# Reading a nanobody interface around Phe34 of a DUF2470 domain-containing protein

## The site

Phe34 is the residue to look at first. It is a large, greasy ring on a helix of the target, a DUF2470 domain-containing protein from unclassified Deinococcus (the chain used here may be one domain of it). Around it lie two more helical residues, Ala33 and Gln91, the loop residue Pro36, and a strand running through Asp64, Thr65, Tyr66 and Arg67 towards Pro69.

Target sequence: MTTLPHLSAEEAAAIIDHVNEDHPAELLLLARAFTPAPTPDAAAVTALYPDGLDLQVTHAAGQDTYRVPFTTTDVPPKGRLRATVAAARAQLNEQP

The binder is a nanobody, and numbering simply runs along each chain as shown, not by an antibody scheme.

Starting binder sequence: QVQLQESGGGLVQAGGSLRLSCAASGSISNAYIMGWYRQAPGKQRELVAAIFFNGNTLYANSVKGRFTISRDNAANTVYLQMNSLKPEDTAVYYCNVGLQVGRYNYEHYWGQGTQVTVSS

Here is the predicted structure of the unmutated complex.
């Protein structure tokens, strides 16, 4: 089940580095919306898959890693992440 | 180790409904995510619906308003209610559960899949 044969390990690492460096606030939204981490302080992507990512979340009790799924696979990986962040924002805006 | 068994798939006419069930062999009360994925021939596996520990849900845009995910922790079961089915929903549907299995260690378990076929 090779799901990203067109994305090399080097391409995945570059996407991960870019997102972690440039989009930390968006990753924190993912942690708040889609992980059970208590009061997340920070989040970083540690792995990228065709259908999701691993998110390492730093919180008061330590660090935990959670799989967060993408809402679509019909676009390149950066678009998949963008769509997932939009879903996280939507969920957080709907909470009382 | 948790084993997952899907049921409820089958052949249905467009516009019809099916309810998928995914029974777990052990407790899912500590699952941070439970969900349904599907894979049609020639396509990548895609998320259909997920429900998280905190009750948040995530749906593929193609199924919003038609499908509803729910869970019953006492029965160790996750459900997918599928209404207004379309031929494009034809796929093998897989259950997935993310469980904590140790300190800072989470594993995902997959079912074997159930075929859903929607005829026009």
């Amino acid at each position: 089940m090779t799901t990203l044969p067109h994305l090399s390990a080097e391409e995945a690492a570059a996407i991960i580095d870019h997102v972690n460096e440039d989009h930390p606030a968006e990753l924190l939204l993912l942690a708040r919306a889609f992980t059970p981490a208590p009061t997340p302080d920070a989040a970083a992507v540690t792995a990228l898959y065709p259908d999701g990512l691993d998110l390492q979340v730093t919180h008061a009790a330590g660090q935990d890693t959670y799989r967060v799924p993408f809402t679509t696979t019909d676009v390149p990986p950066k678009g998949r992440l963008r769509a997932t962040v939009a879903a996280a924002r939507a969920q957080l805006n709907e909470q009382p | 180790q948790v084993q997952l068994q899907e049921s409820g798939g089958g052949l249905v006419q467009a516009g019809g409904s099916l309810r998928l069930s995914c029974a777990a062999s052990g407790s899912i009360s500590n699952a941070y995510i439970m969900g349904w994925y599907r894979q049609a021939p020639g396509k990548q596996r895609e998320l259909v619906a997920a429900i998280f520990f905190n009750g948040n849900t995530l749906y593929a845009n193609s199924v919003k308003g038609r499908f509803t995910i729910s869970r019953d922790n006492a029965a160790n079961t996750v459900y997918l209610q599928m209404n207004s089915l379309k031929p494009e929903d034809t796929a093998v549907y897989y259950c997935n559960v993310g469980l904590q299995v140790g300190r800072y260690n989470y594993e995902h378990y997959w079912g074997q899949g159930t075929q859903v076929t929607v005829s026009s």

In the starting model, CDR2 covers the helix: binder Phe52 and Leu58 pack on Phe34, while Asn54 and Asn56 hydrogen-bond to the backbone of Ala33. CDR1 places Tyr32 against Pro36, Tyr66 and Arg67, and CDR3 reaches the strand. Both the structures and the verdicts on binding are computed, the verdicts being drawn from scores of the predicted interfaces; nothing here was measured.

## The CDR3 tip along the Asp64–Thr65 strand

The opening round swaps three CDR3 residues, Arg103Gly/Tyr104Phe/His108Asp. Of the two, the starting binder and the variant, the better predicted binder is the variant, and it becomes the working design. Arg103 had no steady contact, whereas Gly103 forms backbone hydrogen bonds with target Asp64 and Thr65. Residue 104 shifts its packing from Gln63 to Gln56, and Asp108 gives up His108's packing on Arg67. Glycine's small size may let the loop sit close to the strand, though the three swaps are not separated.

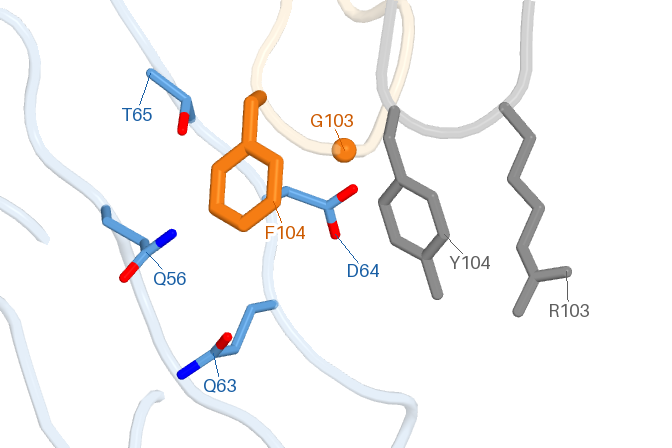
Arg103Gly and Tyr104Phe near target Gln56, Gln63, Asp64 and Thr65, with the old side chains gray, the new ones orange and the target's residues blue. Each close-up shows one of several predicted models, with close polar atoms joined by dashes; the text counts only contacts that most of the models share.

The next round combines Phe52Asp in CDR2 with Gly102Asp/Gly103Ala in CDR3. The triple swap is a large predicted loss for binding, and the working design stays. It had Phe52 packed on target Phe34 and Gly103 bonded through its backbone to the strand; the variant gives no pose that can be trusted, so its contacts cannot be read. A plausible reason is that Asp52 puts a negative charge where an aromatic ring had met another.

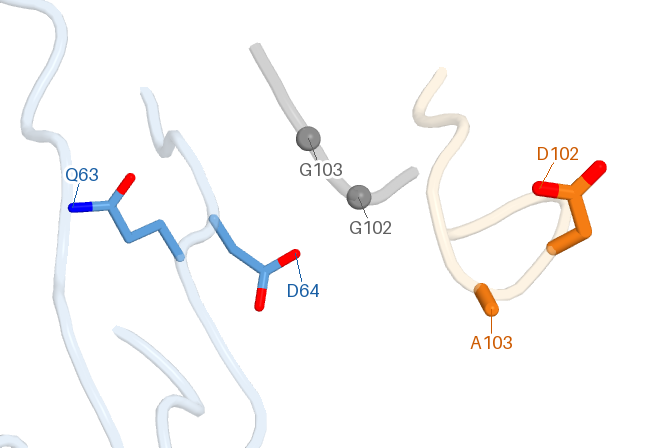
Gly103Ala and Gly102Asp beside target Gln63 and Asp64.

Tyr59Ala/Gly103Leu/Tyr106Gly follows. Checked in silico, it looks like a binder downgrade, so the working design is kept. Position 59 matters little to the contacts, since both tyrosine and alanine only graze Thr71. Leu103, however, loses the backbone bonds to Asp64 and Thr65, and Gly106 loses Tyr106's packing on Arg67. Gln100 also comes away from Pro36. The likely cost is the missing bulk at 106 together with the lost strand pairing, but the round cannot weigh one against the other.

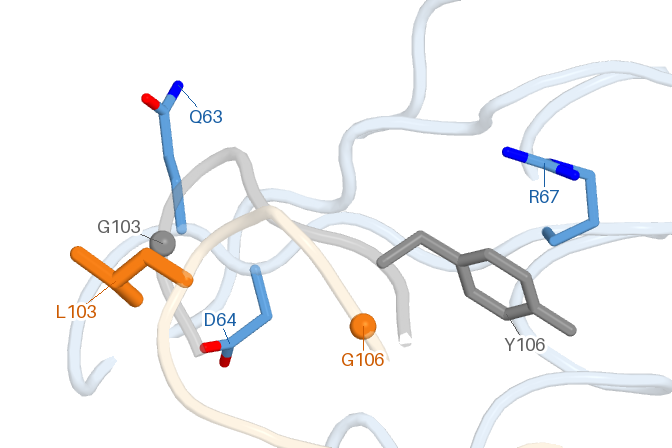
Gly103Leu and Tyr106Gly beside target Gln63, Asp64 and Arg67.

## CDR1 and CDR3 around Gln56 and Tyr66

Ala31Ile in CDR1 is now paired with Phe104Tyr in CDR3. Of the two, the working design and the variant, the better predicted binder is the variant, and both swaps are carried forward. Tyr104 still packs on target Gln56 and adds a hydrogen bond to it, which suits tyrosine's polar hydroxyl beside a polar partner. Ile31 makes no steady contact, just as Ala31 made none. Asn56 gains packing on Phe34 while Gln100 loses Pro36. The new hydrogen bond may explain the gain, but Ile31's share is unknown.

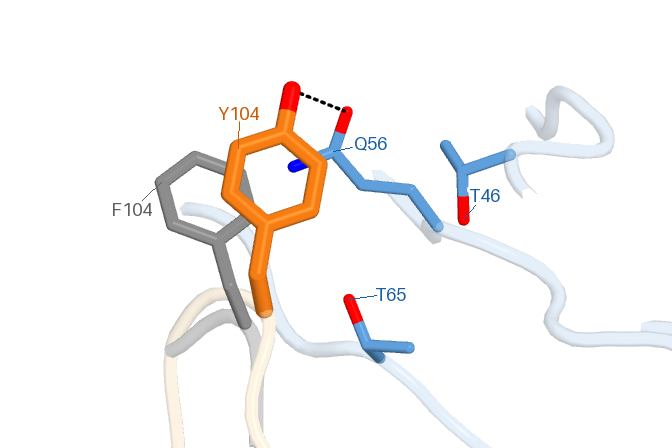
Phe104Tyr near target Thr46, Gln56 and Thr65.

The same two loops change again with Tyr32Ser/Tyr104Trp. The pair is a predicted loss for binding, and the working design stands. Tyr32 had packed on Pro36 and Tyr66 and hydrogen-bonded to the backbone of Arg67; Ser32 only brushes the first two. Trp104 drops both contacts with Gln56 and merely grazes Thr65. Some contacts appear elsewhere, including Phe52 on Pro69 and Tyr106 on Tyr66, yet they do not seem to make up for the lost aromatic surface at position 32.

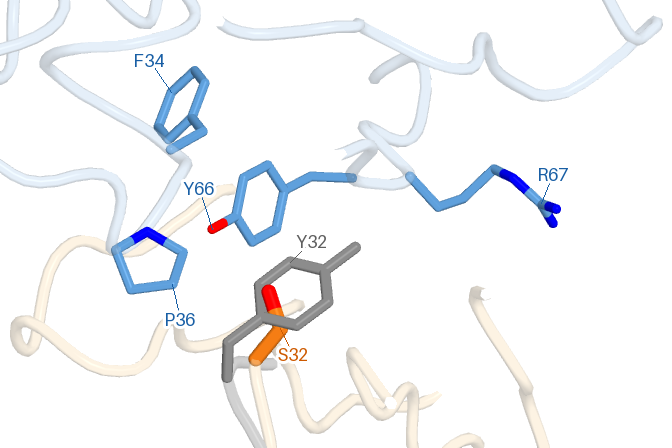
Tyr32Ser near target Phe34, Pro36, Tyr66 and Arg67.

Phe53Tyr in CDR2 and Gln100Leu in CDR3 come next. Checked in silico, the pair looks like a wash, and the working design is retained. Tyr53 keeps Phe53's packing on Pro36, adds Thr35, and hydrogen-bonds to the backbone of Thr35. Leu100 still packs on Tyr66 but cannot keep Gln100's hydrogen bond to it. One polar contact gained and one lost may roughly cancel, though the two swaps were never tried apart.

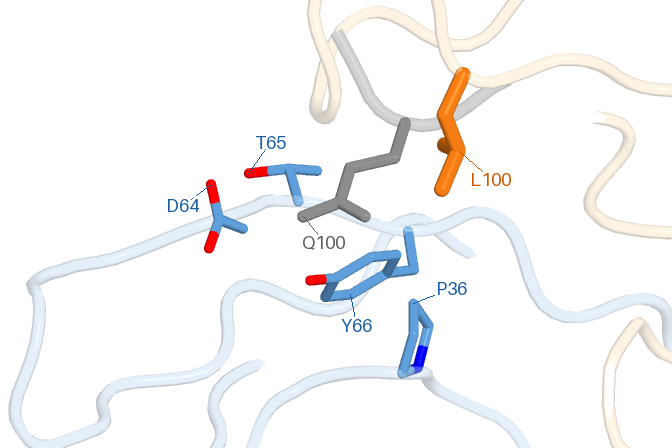
Gln100Leu near target Pro36, Asp64, Thr65 and Tyr66.

## CDR2 over Phe34, with Tyr106 opposite

Phe52Met/Tyr106Lys touches both sides of the site. Of the two, the working design and the variant, the better predicted binder is the working design, by a wide margin. Met52 still packs on target Phe34, so that contact survives. Lys106 gains a salt bridge with Asp54 and keeps packing on Arg67, but it also brings its positive charge close to that arginine. This repulsion may contribute to the loss; so may the missing ring at 52, and the round does not separate them.

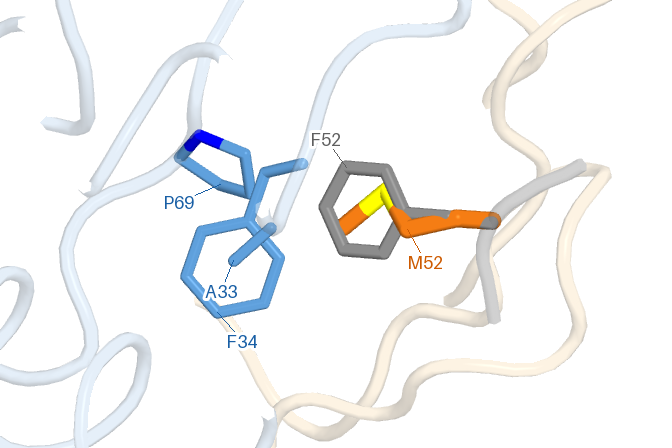
Phe52Met beside target Ala33, Phe34 and Pro69.

Three neighbors in CDR2 change together in Thr57Ser/Leu58Val/Tyr59Phe. The trio is a predicted loss for binding, leaving the working design in place. Ser57 keeps the hydrogen bond to Gln91, as expected for a bond made by the binder's backbone. Phe59 grazes Thr71 just as Tyr59 did. The visible change is at 58, where valine holds Phe34 and Thr71 but no longer reaches Pro69. Its smaller side chain is a reasonable suspect.

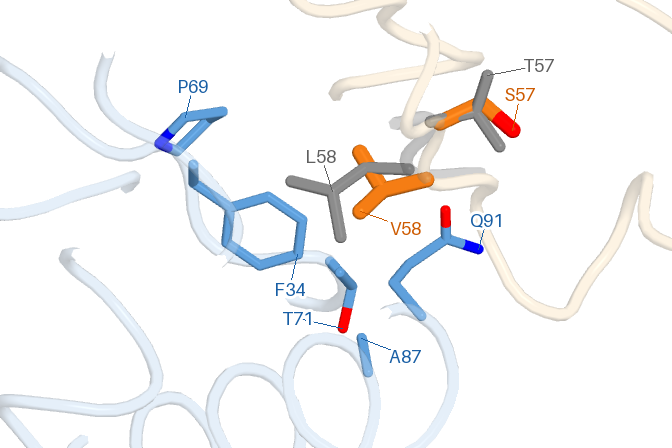
Leu58Val and Thr57Ser near target Phe34, Pro69, Thr71, Ala87 and Gln91.

## CDR1 beside Pro69

Ile33Val is a lone swap, so its outcome is its own. Checked in silico, it looks like a binder upgrade, and Val33 joins the working design. Oddly, the direct contact is lost: Ile33 packed on target Pro69, and Val33 touches nothing steadily. The additions are elsewhere, with Tyr37 packing on Asp51, Asn61 pairing backbone to backbone with Thr71, and Gln100 returning to Pro36. The slightly smaller side chain may allow the binder to settle better as a whole.

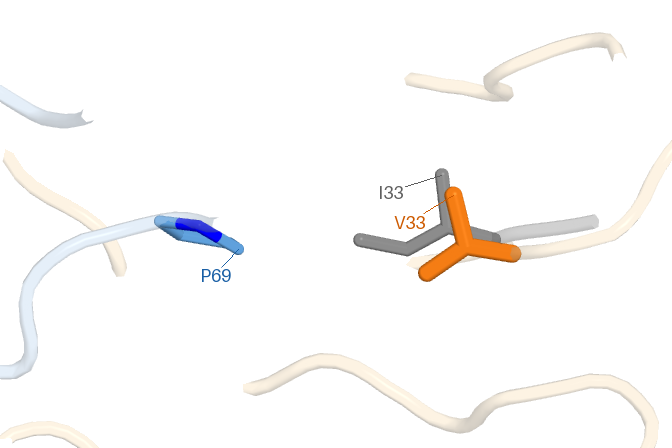
Ile33Val beside target Pro69.

## Phe52 and its surroundings

Phe52Leu/Asn54Phe/Gly103Pro spans CDR2 and CDR3. The trio is a large predicted loss for binding, and the working design holds. The binder now sits differently on the target: Leu52 packs on Pro5, Pro50 and Asp51 instead of Phe34, Phe54 packs around Asp51, Arg67 and Pro69 instead of bonding to the backbone of Ala33, and Pro103 loses the strand. With the whole pose moved, the contacts cannot show which swap is to blame.

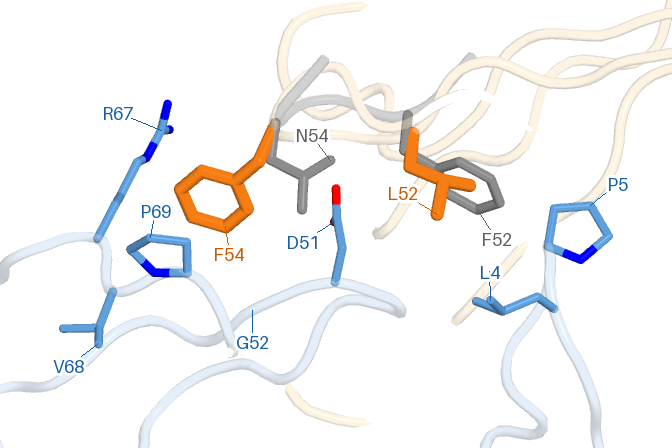
Asn54Phe and Phe52Leu near target Leu4, Pro5, Asp51, Gly52, Arg67, Val68 and Pro69.

Phe52Arg now joins Tyr106Phe. Of the two, the working design and the variant, the better predicted binder is again the working design, by a wide margin. There, Phe52 packs on Phe34, and Tyr106 on Tyr66 and Arg67. No reliable pose emerges for the variant. Placing a charged side chain against greasy Phe34 is the likelier fault, since Tyr106Phe keeps the ring, but that remains an inference.

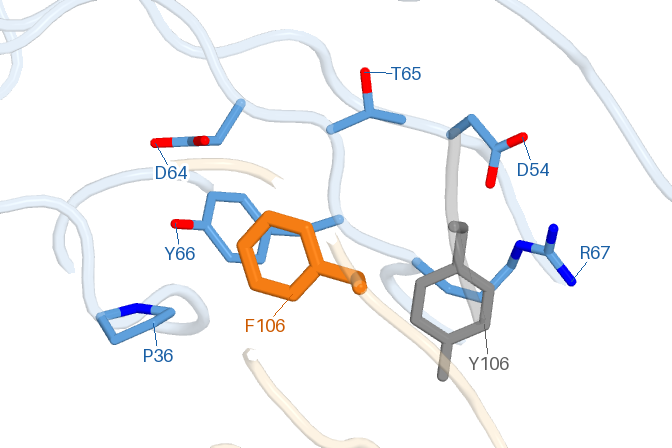
Tyr106Phe near target Pro36, Asp54, Asp64, Thr65, Tyr66 and Arg67.

## Tyr32 against Pro36 and Tyr66

Tyr32Ser returns, this time alone. Checked in silico, it looks like a severe binder downgrade, and Tyr32 stays in the working design. Ser32 still packs on target Pro36 and Tyr66 but loses the hydrogen bond to the backbone of Arg67. The contacts that arrived with Val33, from Tyr37, Asn61 and Gln100, vanish too. Serine is probably too small to fill tyrosine's place.

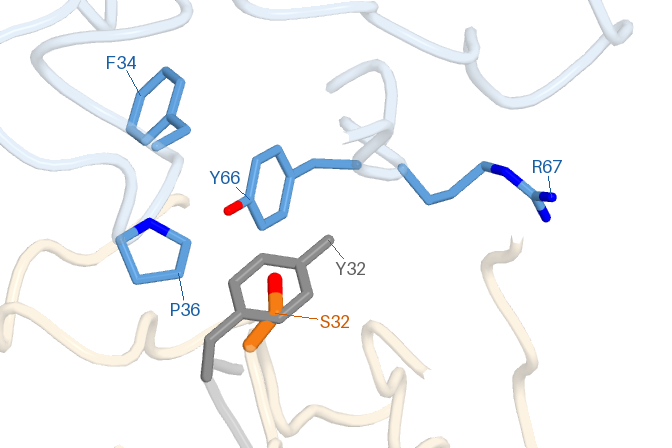
Tyr32Ser near target Phe34, Pro36, Tyr66 and Arg67.

## Charge and shape across the loops

Phe52Lys is also tested alone. The swap is a large predicted loss for binding, so Phe52 is kept. Its packing on target Phe34 has no readable replacement, because the variant yields no dependable pose. A lysine's charge is a poor match for an aromatic ring's greasy surroundings, which probably accounts for the result.

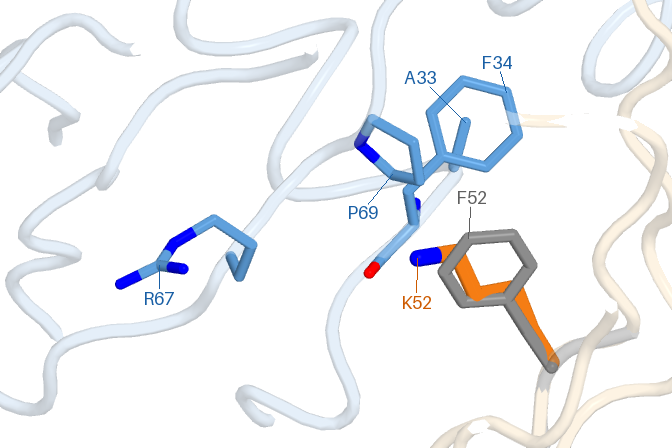
Phe52Lys near target Ala33, Phe34, Arg67 and Pro69.

Tyr32Arg/Tyr59Gln/Tyr104Arg removes three tyrosines. Of the two, the working design and the variant, the better predicted binder is the working design, by a large margin. It has Tyr32 on Pro36 and Tyr66, and Tyr104 hydrogen-bonded through its backbone to Thr65. The variant's pose is too uncertain to interpret. Arg32 would bring positive charge towards Arg67, a likely but unproven cause.

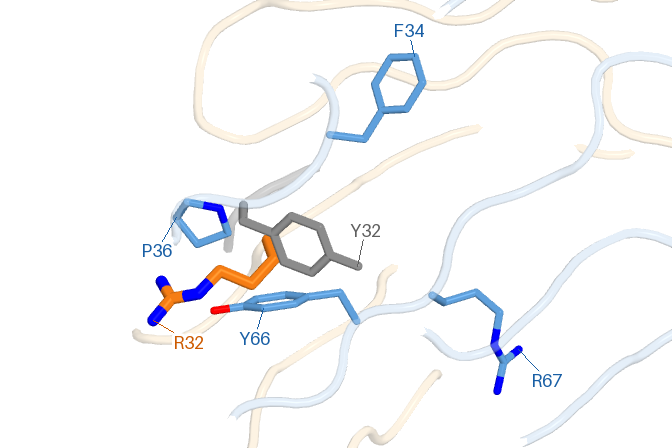
Tyr32Arg near target Phe34, Pro36, Tyr66 and Arg67.

Asn56Val/Leu58Phe returns to CDR2. Checked in silico, the pair looks like a major binder downgrade, and neither swap is kept. Asn56 had hydrogen-bonded to the backbone of Ala33 and to Gln95 while packing on Phe34 and Gln91. Valine's side chain cannot hydrogen-bond, which may be the main cost, but Phe58 changed as well and the pose is unreliable.

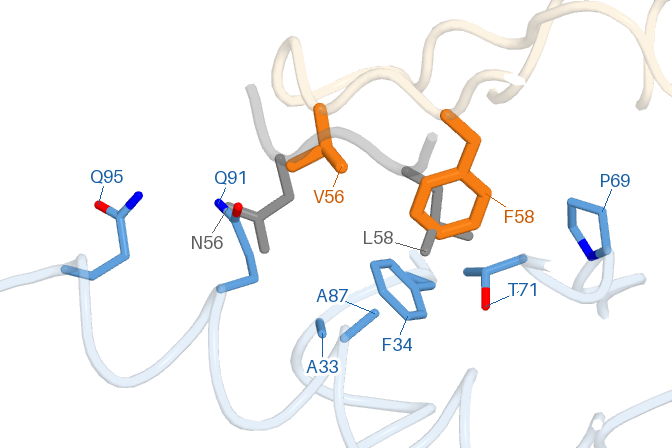
Leu58Phe and Asn56Val near target Ala33, Phe34, Pro69, Thr71, Ala87, Gln91 and Gln95.

Phe52Tyr/Leu58Ile/Tyr59Leu keeps CDR2 largely hydrophobic. The trio is a large predicted loss for binding, and the working design is unchanged. Tyr52 still packs on Phe34 and even hydrogen-bonds to its backbone; Ile58 keeps all of Leu58's contacts. Elsewhere, Asn54 loses the backbone of Ala33, Asn56 loses Phe34 and Tyr37 loses Asp51. The added hydroxyl at 52 may disturb its neighbors, but the local contacts alone do not explain so large a drop.

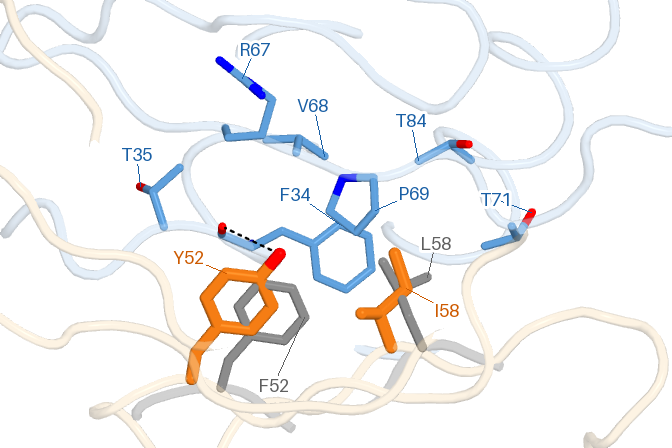
Leu58Ile and Phe52Tyr near target Phe34, Thr35, Arg67, Val68, Pro69, Thr71 and Thr84.

The overall best is therefore the design that took up Val33. It differs from the start by Ala31Ile, Ile33Val, Arg103Gly and His108Asp, with Tyr104 back to its original identity, and it is predicted to bind far better than the start.

Best binder sequence: QVQLQESGGGLVQAGGSLRLSCAASGSISNIYVMGWYRQAPGKQRELVAAIFFNGNTLYANSVKGRFTISRDNAANTVYLQMNSLKPEDTAVYYCNVGLQVGGYNYEDYWGQGTQVTVSS

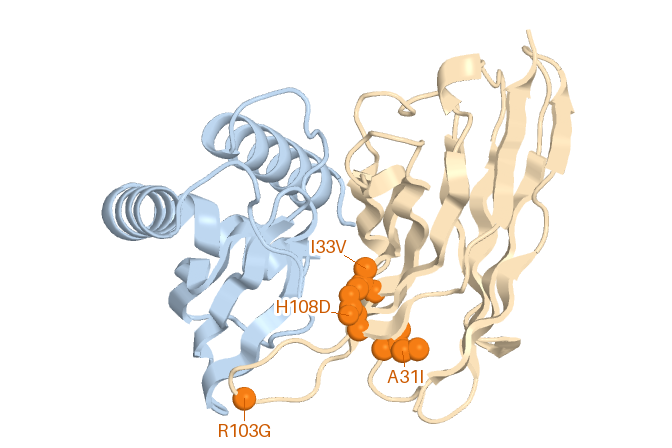
The whole complex, target pale blue and binder pale orange, with the side chains that differ from the start as orange spheres.

## What this target wants from a binder

The predictions favor an aromatic anchor on Phe34. Binder Phe52 fills that role, and every replacement tried fared far worse, though only lysine was tested alone. Charge there is best avoided, and even tyrosine came with a loss. Tyr32 is the second anchor, against Pro36 and Tyr66: serine alone is enough for a large predicted drop.

Around these, the favored side chains are Asn56, for its hydrogen bonds beside the helix, and Leu58, for its reach across Phe34, Pro69 and Thr71. Along the strand, Gly103 supports backbone pairing, and Tyr106 offers a ring to Tyr66 and Arg67. Alternatives at these four positions lost only in company, so their individual weight is uncertain. At 33, valine is favored over isoleucine on its own evidence, while the benefits of Ile31 and Asp108 remain unseparated from their partners. Positions 53 and 100 accepted a paired change with little predicted effect.